Designing a nanobody against a Pseudomonadaceae DNA-binding protein

The chemical problem at this site is that one binder has to cover several kinds of surface at once. The target, a DNA-binding protein from Pseudomonadaceae, offers an acidic loop, a helix carrying both signs of charge, and a stretch where small and hydrophobic residues alternate with polar ones. The structures and outcomes here all come from computer predictions assessed at the interface, and none is a measurement.

The target sequence is: MIEDRLRTLVRHIGATKLAEATEIKERQRWQTVATNRKVKARIEDMEELLKAFPQYELWLWRGEVDPANGQVSPGYEQADSNLPNQNAG

The starting nanobody is: QVQLVESGGGLVQPGGSLRLSCAASGFTLSTYSNYWVRQAPGKGPEWLSHMKYDGSTIKYTDSVKGRFTISRDNAKNTLYLQMNSLKPDDTAVYYCVAIHDDDTLTYYWGQGTQVTVSS

Predicted complex (target, then binder):
Amino acid sequence: MIEDRLRTLVRHIGATKLAEATEIKERQRWQTVATNRKVKARIEDMEELLKAFPQYELWLWRGEVDPANGQVSPGYEQADSNLPNQNAG
Amino acid sequence: QVQLVESGGGLVQPGGSLRLSCAASGFTLSTYSNYWVRQAPGKGPEWLSHMKYDGSTIKYTDSVKGRFTISRDNAKNTLYLQMNSLKPDDTAVYYCVAIHDDDTLTYYWGQGTQVTVSS
Repeated sequence: MIEDRLRTLVRHIGATKLAEATEIKERQRWQTVATNRKVKARIEDMEELLKAFPQYELWLWRGEVDPANGQVSPGYEQADSNLPNQNAG
Repeated sequence: QVQLVESGGGLVQPGGSLRLSCAASGFTLSTYSNYWVRQAPGKGPEWLSHMKYDGSTIKYTDSVKGRFTISRDNAKNTLYLQMNSLKPDDTAVYYCVAIHDDDTLTYYWGQGTQVTVSS
């Protein structure tokens, strides 16, 4: 669901970084979105996040990635950052 | 225990074909988005193809489009990559990756299988 993806994104980016990068300056708003599964997604939250971090637009709305066109997900980015070595199980 | 195991790699001549398999155990592959990634010696990873968890979206990078085909057999919990018209530039270790992006943000990498395309 879109609320789950928004929560995942806010946890991935960080509430402090979102408060600094968006017009929603209340760090506590972002922290509530990140931690409270009962919080409803607001259009404003998504708009402000996507203005600052447009690479997540496709994933937030559709649950899809298109890395060739710069559209990624938090899981994609984490997996890409943690490439296994020859000895990883 | 969760595991992804690739197989089917090997030595093949230019123009040849190989089919890679990625068998998943300990989780249901079709609840995750599934990817094939390769890494050539001295290069960064190249994300080749993926399938959305429900099978509704399949994408390929330009370098393999038309030559490689991703597919999945849910009954066998196995992801496949059919590789045709292989070129020396396709030489790499090939990995499968499963990613669950919703609430848990979970990902698993396979151990990799070597593909070598050489005359």

Numbering runs sequentially along each chain, with no antibody scheme. Mutated positions always belong to the binder, and the residues they touch belong to the target. Each mutant is built from, and compared with, the current lead.

We begin with K to R at position 59 in CDR2 and L to I at position 105 in CDR3. The lysine forms a salt bridge with D66, and the leucine rests against T8, P74 and Q78. Predicted binding is stronger, and this mutant becomes the lead. I105 keeps the same neighbours, while R59 bridges both E64 and D66, and binder D101 and D102 gain hydrogen bonds to target W59 and R5. Arginine's broad charged head plausibly suits the paired acids, though the mutations are not tested separately.

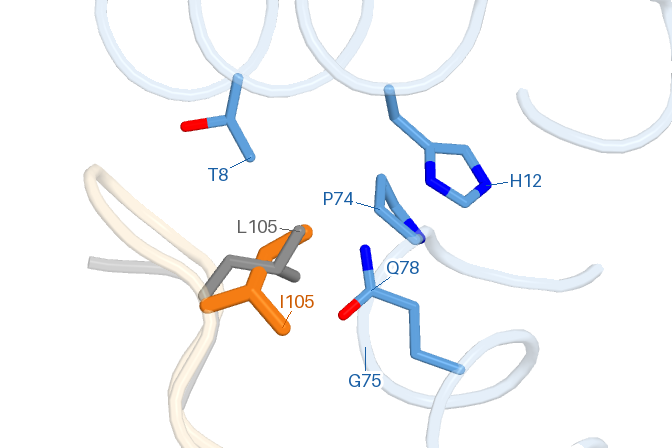
L to I at position 105 beside target T8, P74 and Q78, with the old side chain gray, the new one orange and the target blue. Dashes in these pictures mark polar contacts in a single prediction; the text counts only contacts that most of the models share.

Next come D to L at position 101 and D to Q at position 102, both in CDR3. D101 hydrogen-bonds to W59, S73 and the G75 backbone, while D102 uses its backbone to bond with R5 and T8. The mutant ranks far lower. It has no reliable modelled placement, so new contacts cannot be read. Leucine's inability to replace those side-chain hydrogen bonds is a likely factor.

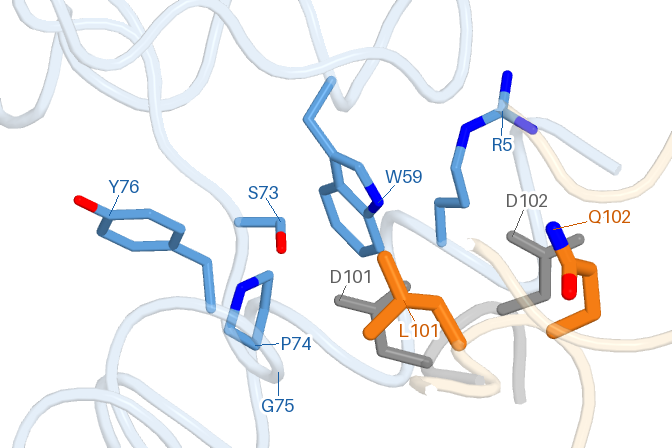
D to L at 101 and D to Q at 102, overlaid on the lead's pose near target R5, W59 and S73.

Another CDR3 pair is V to A at position 97 and Y to Q at position 107. The valine only grazes A79, whereas the tyrosine lies along Q78 and A79 and hydrogen-bonds to N82. The modelled interaction gets much weaker, and the docking is uncertain. Glutamine may be a poor substitute for a flat ring against this helix, though the smaller residue at 97 could also matter.

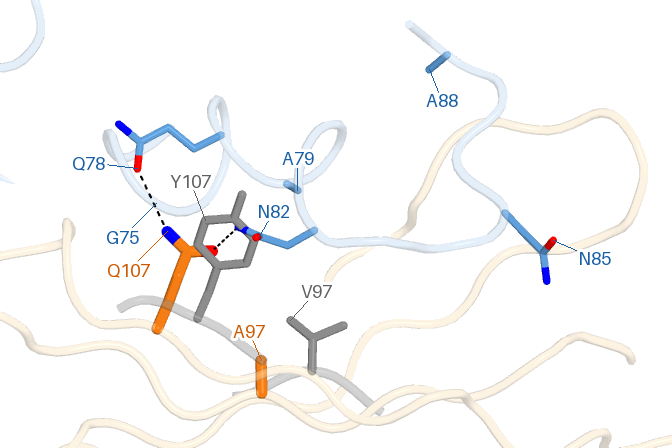
Y to Q at 107 and V to A at 97, near target Q78, A79 and N82.

The following mutant has I to L at position 99 and Y to A at position 107. The CDR3 isoleucine covers G75 and A79, beside the tyrosine's patch. It underperforms badly in silico. L99 retains only G75, A107 hardly reaches A79, and binder H50 and K52 lose contacts with V65 and E64. Removing bulk here seems to loosen the fit as far away as CDR2.

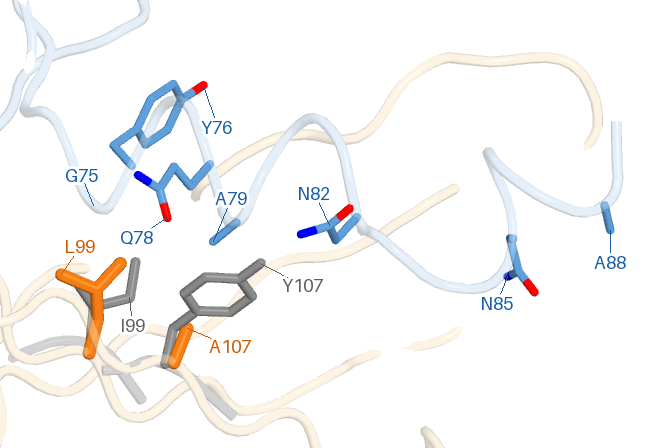
Y to A at 107 and I to L at 99, near target G75, Q78, A79 and N82.

Now take I to K at position 105 with Y to V at position 107, replacing the residues that flank Q78 and touch P74 and N82, respectively. Predicted binding is much weaker, with no dependable pose. Putting a charge beside the proline and removing the tyrosine's reach are both plausible costs.

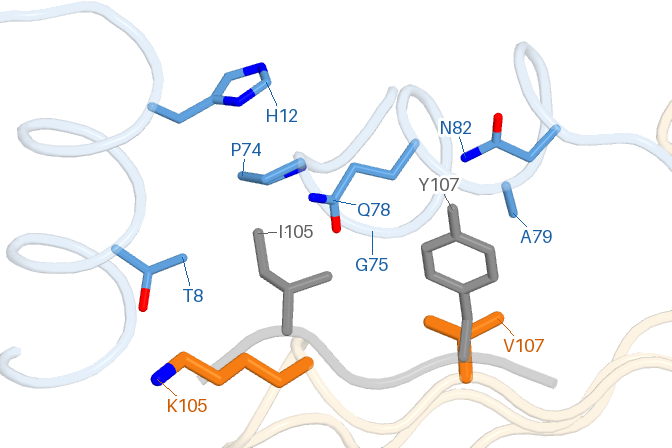
Y to V at 107 and I to K at 105, near target T8, P74, Q78 and N82.

A triple mutant combines R to N at position 59, I to L at position 99 and D to L at position 101. The old residues hold the E64/D66 pair, the G75/A79 patch and the W59/S73 site. It ranks far lower, and the model cannot place it with confidence. Two polar anchors are removed together, so blame cannot be assigned.

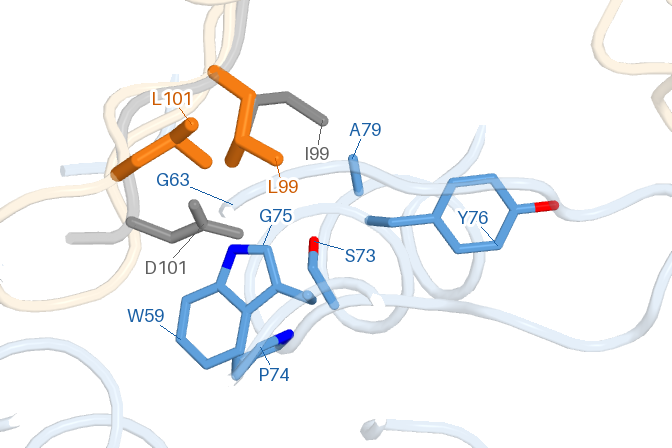
D to L at 101 and I to L at 99, overlaid on the lead's pose near target W59, S73, G75 and A79.

Then there is R to E at position 59, I to R at position 99 and D to S at position 102. These replace the partners of the acidic loop, of G75 and A79, and of R5 and T8. The modelled interaction weakens sharply and no clear binding mode emerges. Glutamate would probably be repelled by E64 and D66, and arginine may be too large and polar for the site at 99.

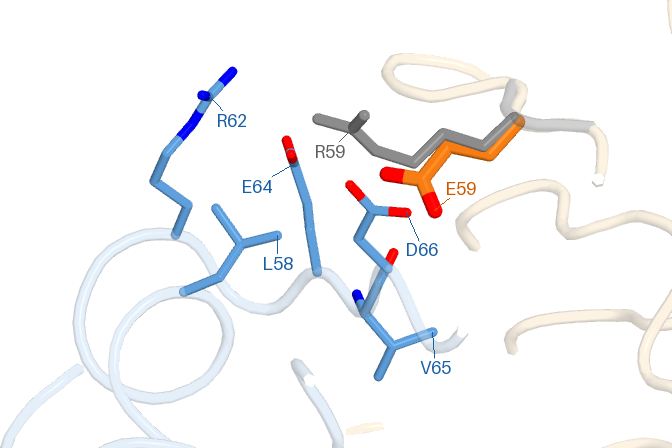
R to E at 59, overlaid on the lead's pose beside target E64 and D66.

Consider D to E at position 102 with I to L at position 105, where the old residues touch R5 and T8, and T8, P74 and Q78. Predicted binding is essentially unchanged, and the lead stays. E102 adds a salt bridge to R5 and L105 picks up G75, but both lose T8, as does the backbone of binder D103. The gains and losses may simply cancel.

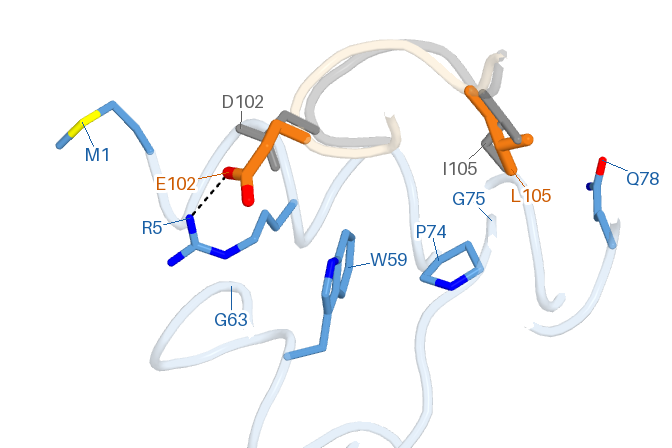
D to E at 102 and I to L at 105, near target R5, P74, G75 and Q78.

The next pair is Y to L at position 35 in CDR1 and R to S at position 59. The tyrosine leans on V65, between the two acids that the arginine holds. This mutant underperforms by a wide margin and has no trustworthy pose. Serine cannot form the salt bridges, and leucine may cover V65 less well.

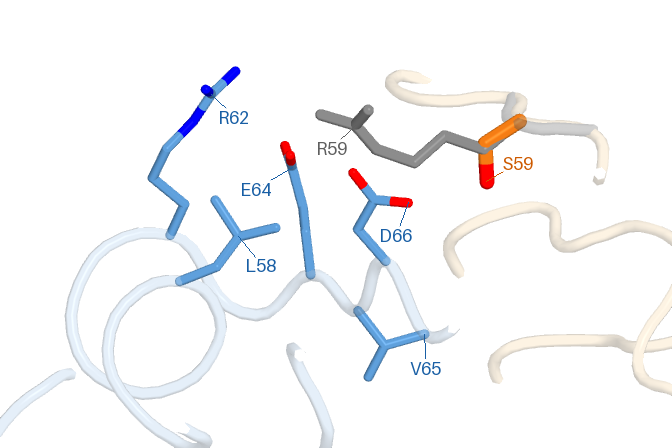
R to S at 59, overlaid on the lead's pose beside target E64, V65 and D66.

Y to W at position 35 comes with D to G at position 102, altering the contacts with V65 and with R5 and T8. Predicted binding drops steeply, leaving the geometry unresolved. Tryptophan might crowd the loop or glycine might make CDR3 too flexible, but there are no contacts to decide between them.

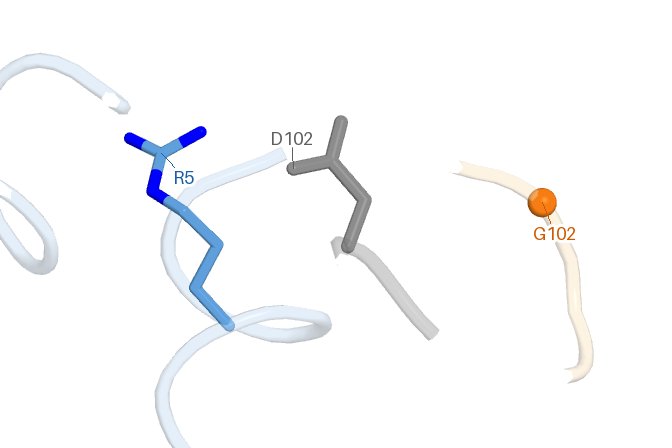
D to G at 102, overlaid on the lead's pose beside target R5.

Another mutant carries D to I at position 101 and Y to N at position 108. The aspartate bonds to W59, S73 and G75, while this tyrosine has no consistent target partner. It ranks far lower, without a credible placement. Losing the aspartate's hydrogen bonds is the more obvious explanation, although position 108 could support the loop's shape.

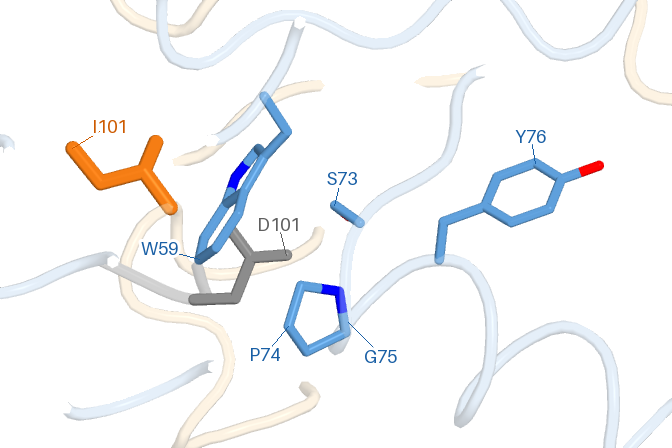
D to I at 101, overlaid on the lead's pose near target W59, S73 and G75.

D to E at position 101 is paired with I to L at position 105, at the W59/S73/G75 and T8/P74/Q78 sites. The modelled interaction gets weaker. L105 keeps its neighbours, but E101 holds only W59, and binder D102 loses its backbone bond to R5. The extra methylene probably puts the carboxylate out of register.

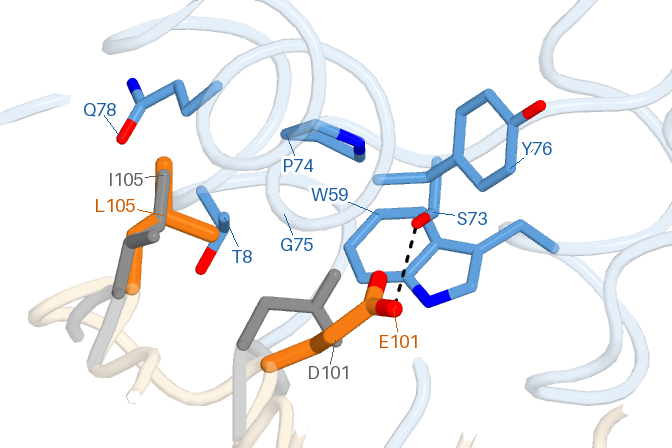
D to E at 101 and I to L at 105, near target W59, S73, P74 and G75.

Next are D to E at position 102, which faces R5 and T8, and Y to G at position 107, which covers Q78 and A79 and bonds to N82. The mutant underperforms in silico. E102 keeps its contacts and adds the R5 salt bridge, while G107 merely brushes A88. The missing ring is the likelier cause, since E102 also appears in a mutant that ranks level with the lead.

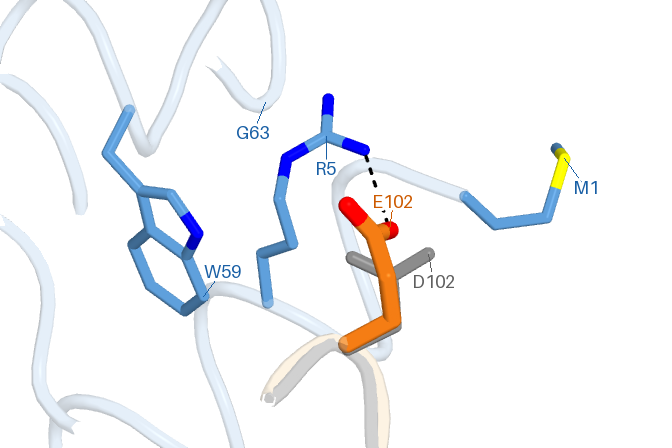
D to E at 102, near target R5 and W59.

Three mutations follow: D to N at position 101, D to E at position 102 and Y to R at position 108. The aspartates engage W59, S73, G75, R5 and T8, and the tyrosine has no steady partner. Predicted binding is far weaker, and the pose is unreliable. Asparagine is about aspartate's size, so the charge or acceptor pattern at 101 may matter, but R108 confounds that reading.

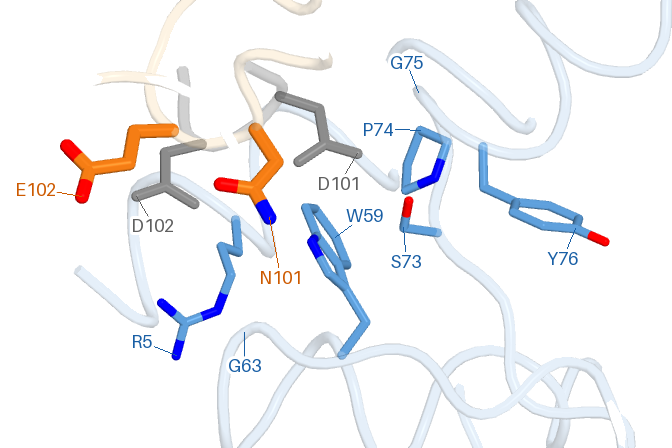
D to N at 101 and D to E at 102, overlaid on the lead's pose near target R5, W59 and S73.

Now come K to L at position 52, D to R at position 103 and T to R at position 104. The CDR2 lysine bonds to the R62 backbone and salt-bridges E64, D103 bonds through its backbone to T8, and T104 just skims T8. This mutant ranks higher and takes over as lead. R103 keeps the T8 bond and gains a salt bridge to D4, despite lying near the like-charged R37. R104 has no stable contact, L52 merely rests on E64, and binder D102 loses its R5 backbone bond. Reaching D4 is the most plausible benefit.

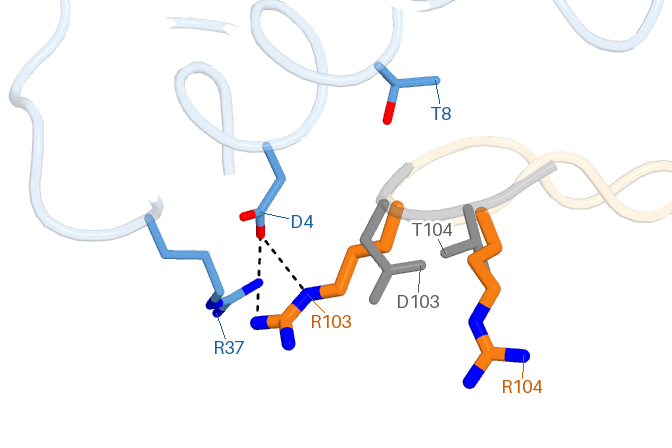
D to R at 103 and T to R at 104, near target D4, T8 and R37.

On that background we have L to I at position 52, which touches E64, and D to A at position 102, whose backbone bonds to T8. The modelled interaction gets much weaker, with no settled pose. The listed contacts do not explain so large a fall, though the aspartate might help shape CDR3.

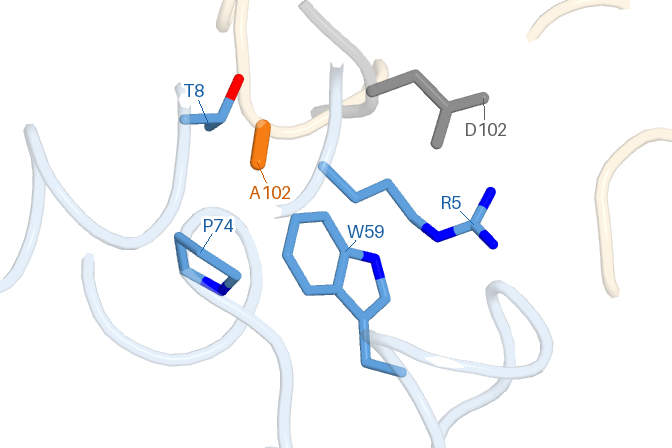
D to A at 102, overlaid on the lead's pose near target R5 and T8.

D to E at position 101 and I to L at position 105 also appear on this lead, where the old residues again meet W59, S73 and G75, and T8, P74 and Q78. The mutant ranks far lower. E101 keeps its bonds to S73 and G75 but loses the one to W59. Binder L105 and D102 lose T8, and R103 loses its packing against D4 and nears target R11. In both backgrounds, glutamate seems unable to satisfy all of aspartate's partners at once.

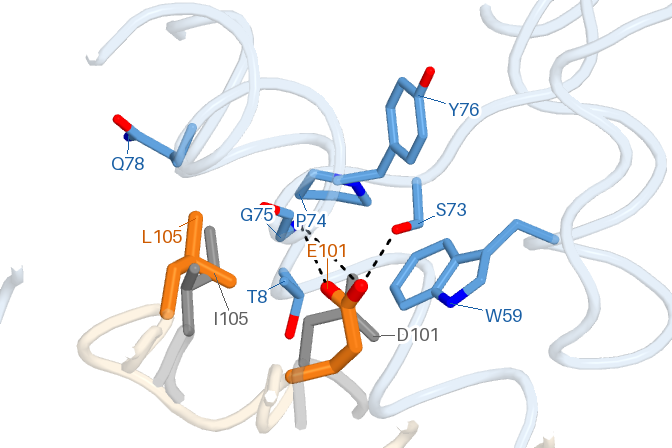
D to E at 101 and I to L at 105, near target T8, W59, S73 and G75.

Then comes L to K at position 52 with H to Y at position 100. The leucine sits against E64, and the CDR3 histidine has no regular target contact. The mutant outperforms the current lead in silico and replaces it. K52 recovers the E64 salt bridge and the R62 backbone bond, and binder D102 regains its bond to R5. Y100 makes no steady contact, so the lysine is the likelier contributor, though an indirect effect of the tyrosine is possible.

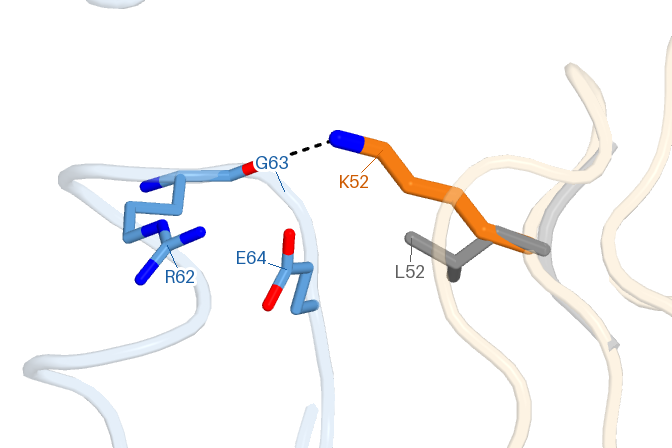
L to K at 52, beside target R62, G63 and E64.

R to Y at position 59 is combined with Y to W at position 107. The arginine holds E64, D66 and the V65 backbone, and the tyrosine covers Q78, A79 and N82. Predicted binding is much weaker, and the placement is doubtful. Tyrosine cannot supply the salt bridges, and tryptophan may not fit the helix, but neither effect is isolated.

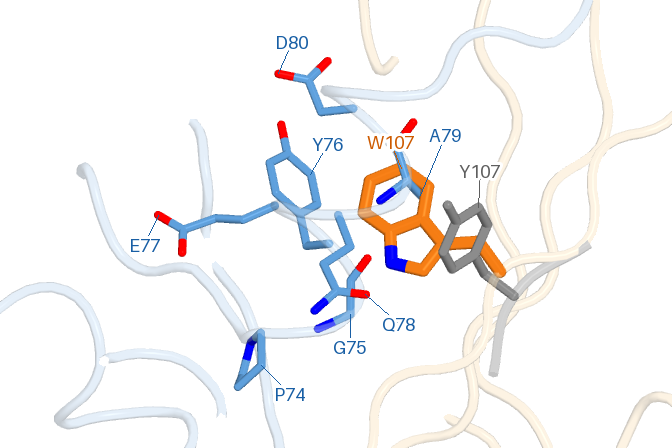
Y to W at 107, overlaid on the lead's pose near target Q78 and A79.

The best design overall is the one that restores K52 and adds Y100. It also carries R59, R103, R104 and I105, ranks far higher than the start, and has a confidently predicted interface.

Its sequence is: QVQLVESGGGLVQPGGSLRLSCAASGFTLSTYSNYWVRQAPGKGPEWLSHMKYDGSTIRYTDSVKGRFTISRDNAKNTLYLQMNSLKPDDTAVYYCVAIYDDRRITYYWGQGTQVTVSS

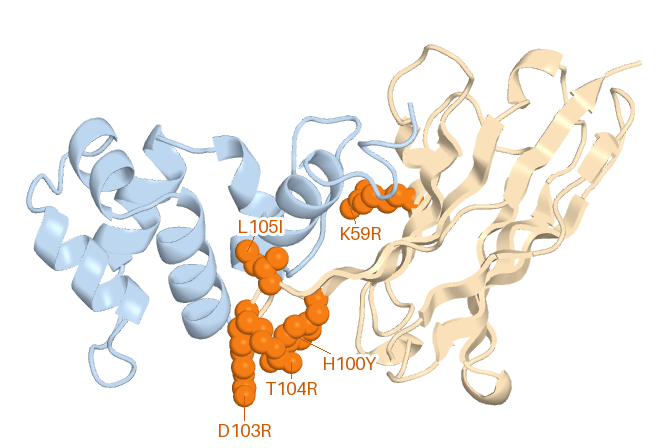
The final complex, with the target pale blue, the binder pale orange and side chains that differ from the start as orange spheres.

For this target, the predictions favor positive side chains at binder positions 52 and 59, facing the E64/D66 loop, and aspartate at 101 to meet W59, S73 and G75 together. They favor an acid at 102 beside R5, and arginine at 103 near D4, although that salt bridge is absent from the final model. The nonpolar contacts come from I99 over G75 and Y76, an aliphatic residue at 105 against P74, and Y107 along Q78, A79 and N82. Binder Y35 and H50 cover V65, while framework W47 and W109, never mutated here, cover the stretch from Y76 to P84.

Since every mutant carries several changes, the cautions are inferences too. The predictions argue against removing or reversing the charge at 59, lengthening or neutralizing D101, putting small residues at 102, and replacing Y35, I99 or Y107.